The target is a DUF7448 domain-containing protein, or one domain of it, from unclassified Caudoviricetes: MSDLALSLLAESLIGKRVKSATTNSLTLDDGTVIELFESASDCCASAYGDWALADAVDLDAAITAVDLTSEEHEDYDSHYTTGELRIMHNQNPIALGDLYANSGNGGYYYSVLSVKVHLPTGGSIQTELISS

The starting binder is a nanobody: QVQLVESGGGLVQAGGSLRLSCAASGFLLDVWRMEWYRQAPGKEREGVAVIYAGGHGTRYADSVKGRFTISRDNAKNTVYLQMNSLKPEDTAVYYCNVAARVSPDLNRFYWGQGTQVTVSA

Structure prediction before any mutation:
Amino acid sequence: MSDLALSLLAESLIGKRVKSATTNSLTLDDGTVIELFESASDCCASAYGDWALADAVDLDAAITAVDLTSEEHEDYDSHYTTGELRIMHNQNPIALGDLYANSGNGGYYYSVLSVKVHLPTGGSIQTELISS
Amino acid sequence: QVQLVESGGGLVQAGGSLRLSCAASGFLLDVWRMEWYRQAPGKEREGVAVIYAGGHGTRYADSVKGRFTISRDNAKNTVYLQMNSLKPEDTAVYYCNVAARVSPDLNRFYWGQGTQVTVSA
Repeated sequence: MSDLALSLLAESLIGKRVKSATTNSLTLDDGTVIELFESASDCCASAYGDWALADAVDLDAAITAVDLTSEEHEDYDSHYTTGELRIMHNQNPIALGDLYANSGNGGYYYSVLSVKVHLPTGGSIQTELISS
Repeated sequence: QVQLVESGGGLVQAGGSLRLSCAASGFLLDVWRMEWYRQAPGKEREGVAVIYAGGHGTRYADSVKGRFTISRDNAKNTVYLQMNSLKPEDTAVYYCNVAARVSPDLNRFYWGQGTQVTVSA
């Protein structure tokens, strides 16, 4: 994911507050919905993401930053990428997106996990987070 | 209520080993990620190791690769951190963090209270 794409994602979220989550979507107090989804796959490869909220969540905490980390893994006959999309209030995560993308049987295929931000005004922002 | 209890910390000489445990209890449908973090005095909390369910593997901070091993016991909802070849720089409070499904369509993550590890020269 490029620095510009991460910046645009963060700008769409900064100042807003987390209201609720399902496993694949995070809803902010203004109606913004942040969806994690497999945007591409080949054969038997798959990608998925899961949101988790902090316990005793201070949902009065405004988003101040969004961070993404990822790591590629190569084991014997498999290739996959893991990642973490962190929704931050200062140095504290308030929501975590756990990201996974594999290359299918024998590591020959590919998958892509993307994020889509549905704005309350009706527009959206979509970008790739990780690919296998 | 979900509770995490860390244990196994203590004082050890450089070159020694410790094994940390973190047991998760309470209502959890599915624990899919367990992590260890650490925080030294005056520093920000940093990730040390993570283990995922379902064969998604493990990940380590560069500073601990080859010395630390994370593992889990699914039957006990317990994560372990085997720390070998300890260095004074490993001195910190170690926290576990567990991500789990708590209802059919909701995940949460939880922090433990931490356990102190002190490595003397």

Residues are numbered sequentially along each chain, without an antibody scheme. All structures and binding effects here are computed; none are measured.

The site is mostly strand. The binder's CDR3 runs along target W51 to D55, pairing backbones with L53 and reaching P93 to L96. In CDR1, binder R33 forms salt bridges with target E84 and D98, while in CDR2, R59 pairs with target E71. Each step mutates the incumbent, the best design so far.

## Step 1: Y110I

Binder Y110, in CDR3, rests against target D55. Y110I yields a binder predicted to grip the target less firmly than the incumbent. No reliable pose emerges, so the cause is unclear. The starting design stays.

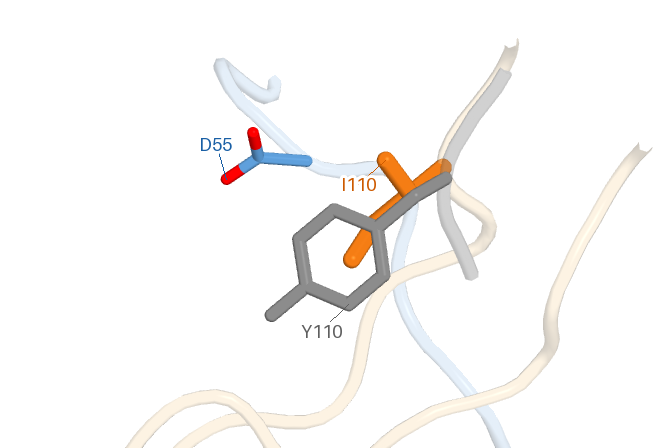
Y110I near target D55, overlaid on the earlier pose, with the old side chain gray, the new one orange and target residues blue. Here and below, any dashes link polar atoms that lie close in one sampled model; only those that persist from model to model count as bonds in the text.

## Step 2: L106V

Binder L106, also in CDR3, touches target L53. According to the structural model, L106V decreases binding. The variant cannot be placed with confidence. Valine branches close to the backbone and may suit this loop poorly, and leucine stays.

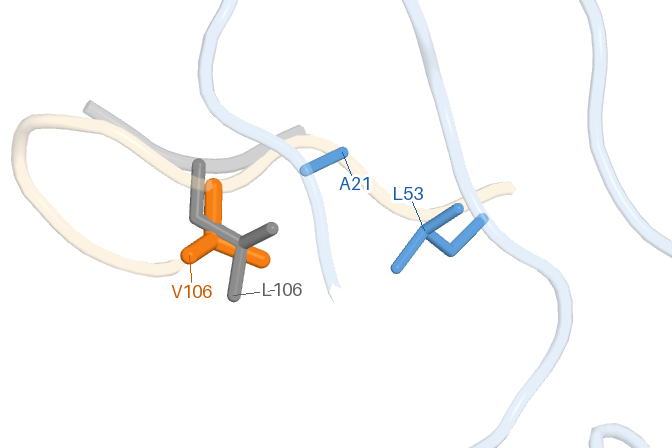
L106V with target A21 and L53.

## Step 3: F109N

Binder F109 lies against target A52 to A54 and P93 to L96, and pairs backbones with L53. For F109N, the predicted result is a loss relative to the incumbent. The binding geometry is uncertain, but a small polar amide is probably a poor substitute for a ring on this hydrophobic patch. Phenylalanine stays.

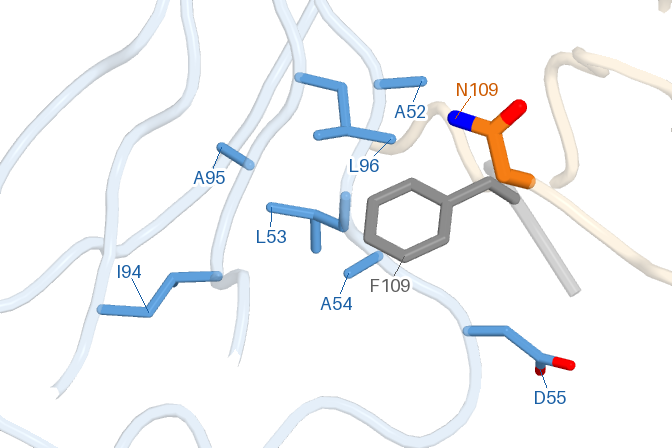
F109N with target A52 to D55 and I94 to L96.

## Step 4: A99M

Binder A99, in CDR3, has no lasting target contact. The A99M variant is predicted to bind better. Methionine reaches target A52, L96 and D98, so its long, flexible side chain probably fills space that alanine leaves empty. A99M is carried forward.

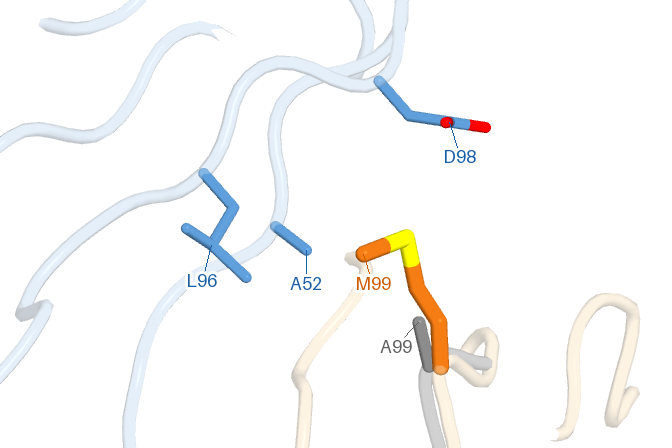
A99M with target A52, L96 and D98.

## Step 5: D30Y+Y52R+L106N

Binder D30 (CDR1) and Y52 (CDR2) make no steady contact, while L106 touches target L53. When you put D30Y+Y52R+L106N into the binder, predicted affinity rises.

R52 forms a salt bridge with target D98, Y30 stays off the target, and N106 only grazes target A21. Binder W32 also gains contact with target A52. The new charge pair is a plausible cause, but no mutation is tested alone. All three are carried forward.

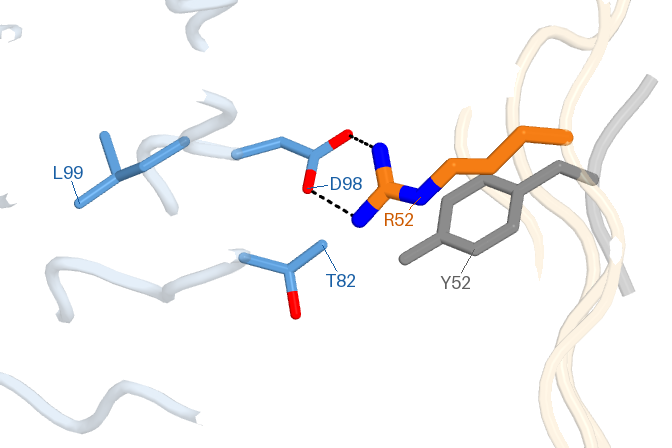
Y52R with target T82, D98 and L99.

## Step 6: L29K

Binder L29, in CDR1, does not engage the target. L29K has essentially no effect on predicted binding. Lysine finds no partner either, which may explain the tolerance, although binder R108 loses contact with target A56. The incumbent stays.

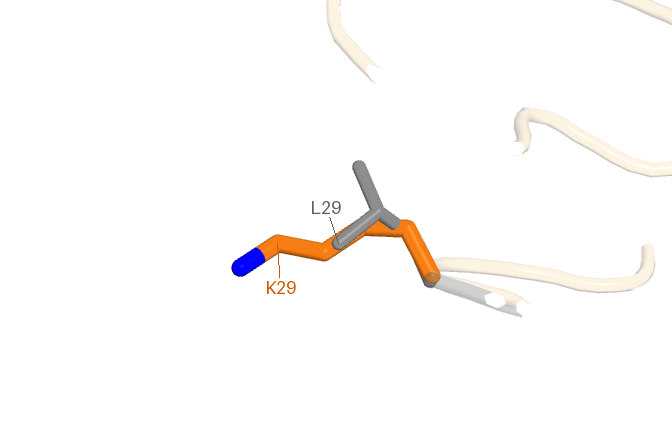
L29K, with no target residue close enough to draw.

## Step 7: I51N

Binder I51, in CDR2, also lacks a steady contact. I51N yields a binder expected to grip the target more firmly.

Asparagine stays off the target too, but binder N107 gains a backbone hydrogen bond with target A21 and contact with T22. Any benefit seems indirect, and the contacts do not reveal how it travels between loops. I51N is carried forward.

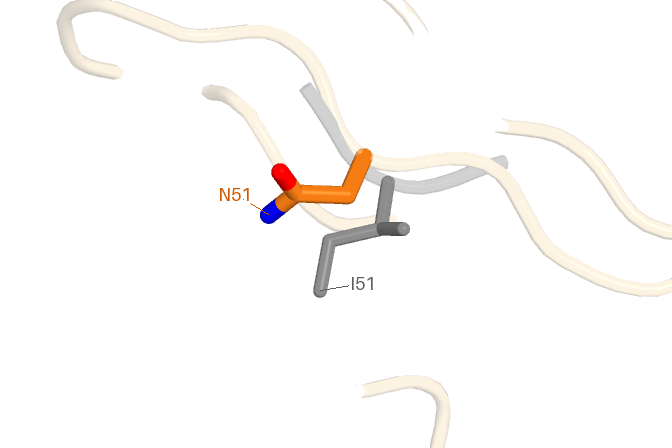
I51N, with no target residue near enough to show.

## Step 8: F109G

Binder F109 now covers target A52 to A54, P93, A95 and L96. According to the model, F109G sharply decreases binding.

Glycine keeps the backbone bond to target L53 and adds one to D55, but the side-chain packing vanishes and the pose shifts. Binder W111 meets target D55, while R108 lets go of L53 and A54. Backbone bonds apparently cannot replace the ring, and the incumbent stays.

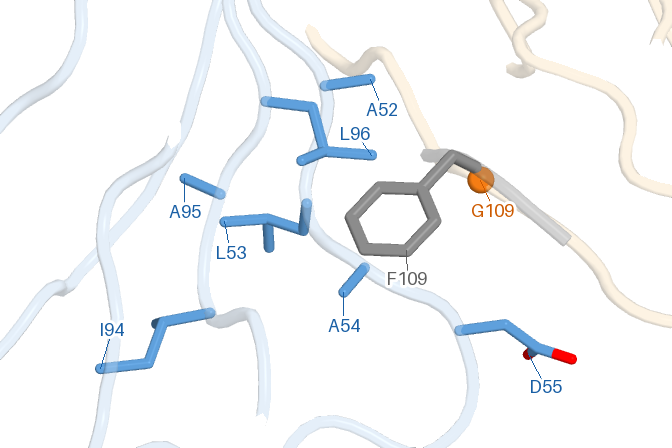
F109G with target A52 to D55 and I94 to L96.

## Step 9: R52Q+A53I+F109I

Binder R52 touches target T82 and pairs with D98, binder A53 brushes target Y48, and F109 covers its hydrophobic patch. For R52Q+A53I+F109I, the computed result is a loss relative to the incumbent.

Q52 hydrogen-bonds to target D98 without a charge, and I53 makes no steady contact. I109 still touches target A52, L53 and L96, but not A54, P93 or A95. The salt bridge from binder R33 to target E84 also disappears. Lost charge and reduced coverage could both matter, and none of these mutations is kept.

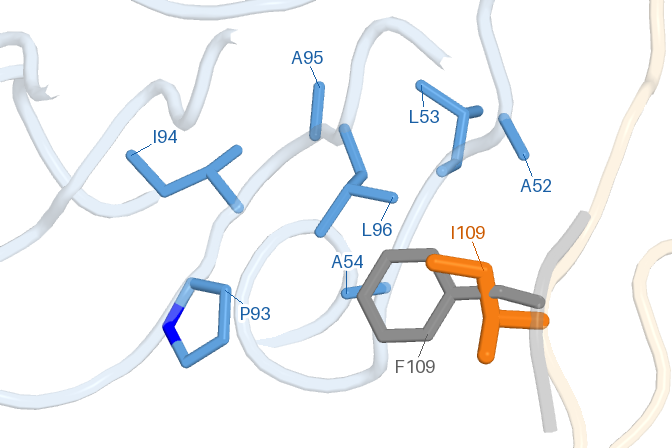
F109I with target A52 to A54 and P93 to L96.

## Step 10: N107S

Binder N107, in CDR3, pairs backbones with target A21 and L53, hydrogen-bonds to the backbone of T22 and W51, and touches T22 and A52. The N107S variant is predicted to bind worse.

Serine retains only the links to target A52 and L53. Binder R101 and D105 also release target T23 and T22, although H56 gains contact with target Y48. Serine is probably too short to bridge the two target segments, so asparagine stays.

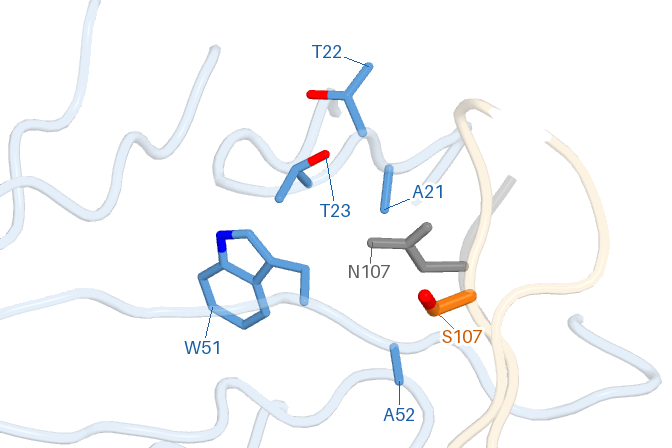
N107S with target A21 to T23, W51 and A52.

## Step 11: M99G

Binder M99 lies against target L96 and D98. When you put M99G into the binder, predicted affinity falls steeply. No dependable pose is found. Glycine removes the packing side chain and may also loosen the base of CDR3. Methionine stays.

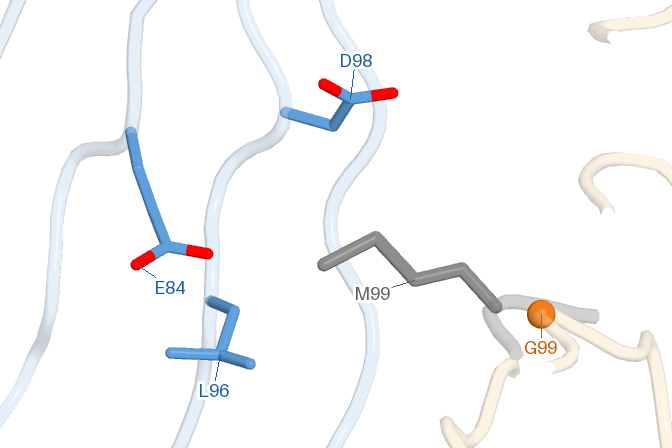
M99G with target E84, L96 and D98.

## Step 12: L28I+Y30F+D105T

Binder L28 and Y30, in CDR1, have no stable contacts, while D105, in CDR3, touches target T22. L28I+Y30F+D105T weakens predicted binding.

I28 and F30 remain off the target, and T105 only skims target A21 and T22. Binder N107 loses its backbone bond to A21 and its packing against T22. This suggests a disturbed CDR3, though the mutations cannot be separated. The incumbent stays.

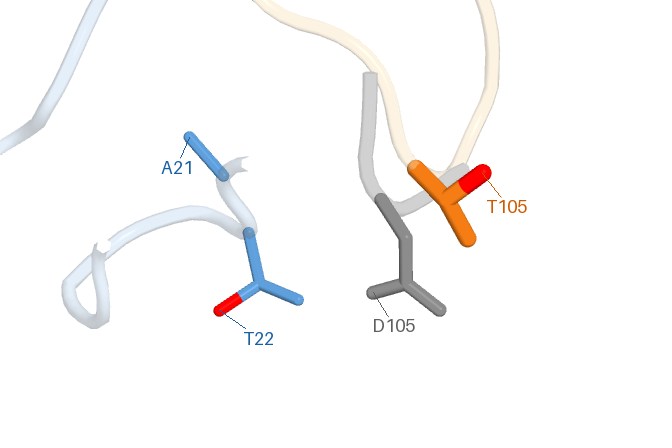
D105T with target A21 and T22.

## Step 13: M99N

Binder M99 again starts against target L96 and D98. M99N yields a binder predicted to grip the target far less firmly. Asparagine just brushes D98 and misses L96. Together with alanine and glycine, it suggests that this position needs nonpolar reach. Methionine stays.

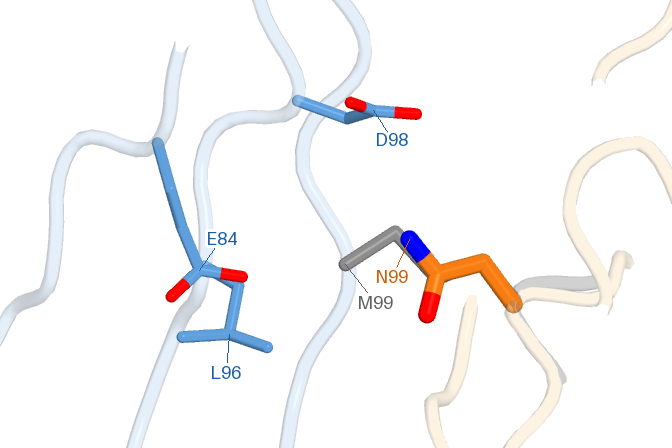
M99N with target E84, L96 and D98.

## Step 14: R52K+N107R+F109H

Binder R52 pairs with target D98, N107 bridges the target segments around T22 and W51, and F109 covers the patch around L53 and L96. According to the model, R52K+N107R+F109H greatly decreases binding.

The pose is too uncertain to assign contacts or blame. Lysine keeps the charge, but arginine may crowd position 107, and histidine is more polar than phenylalanine. The incumbent stays.

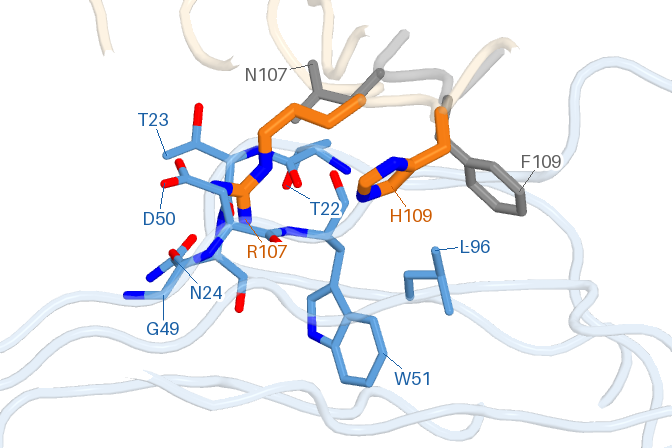
N107R+F109H overlaid on the earlier pose, with target T22 to N24, G49 to W51 and L96.

## Step 15: Y110I

Binder Y110 still rests against target D55. For Y110I, the predicted result this time is approximate parity with the incumbent.

Isoleucine also touches D55. Binder N107 gains packing against target A21, while H56 loses contact with target Y100. The contrast with step 1 suggests that an interface better anchored elsewhere can tolerate this mutation. The incumbent stays.

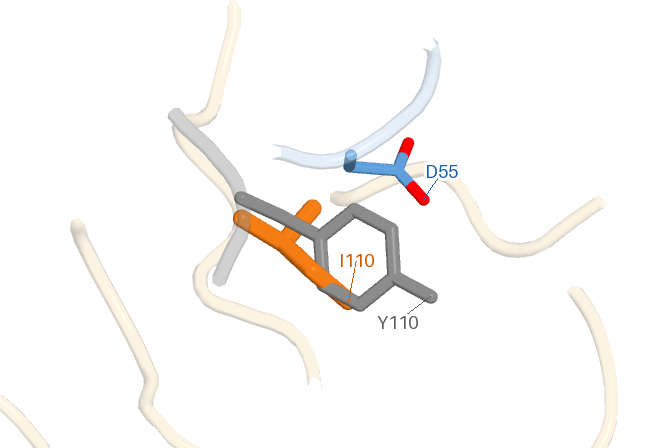
Y110I with target D55.

## What the target wants

The best design comes from step 7 and carries D30Y+I51N+Y52R+A99M+L106N: QVQLVESGGGLVQAGGSLRLSCAASGFLLYVWRMEWYRQAPGKEREGVAVNRAGGHGTRYADSVKGRFTISRDNAKNTVYLQMNSLKPEDTAVYYCNVMARVSPDNNRFYWGQGTQVTVSA

It is predicted to bind far better than the start, with moderate confidence in the modelled interface.

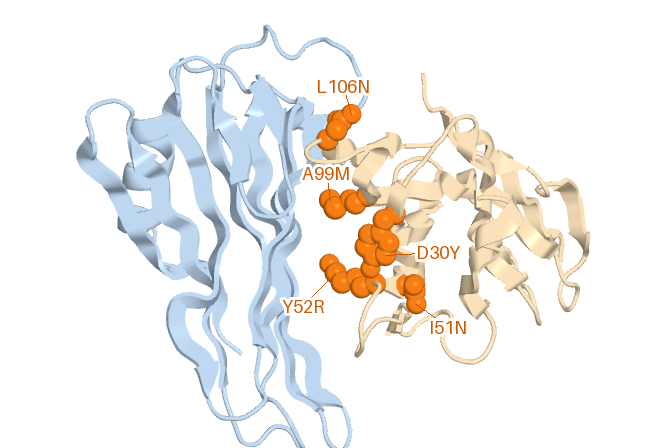
The final complex, target pale blue and binder pale orange, with side chains that differ from the start as orange spheres.

The predictions favor a CDR3 that pairs backbones with target L53 and covers the neighboring hydrophobic surface. This calls for a broad nonpolar ring at binder 109 and a long nonpolar side chain, such as methionine, at 99. Asparagine at 107 suits the target backbone at T22 and W51.

Around target E84 and D98, the favored design presents positive charge through binder R33 and R52, though neither is tested alone. Binder H56 and R59 extend the interface to target Y80, and R59 also pairs with D75. Asparagine is favored over isoleucine at binder 51 despite making no contact.

Binder 29 tolerates lysine, and 110 tolerates isoleucine in the improved design. The predictions argue against small or polar replacements at binder 99 and 109, and against shortening the side chain at 107.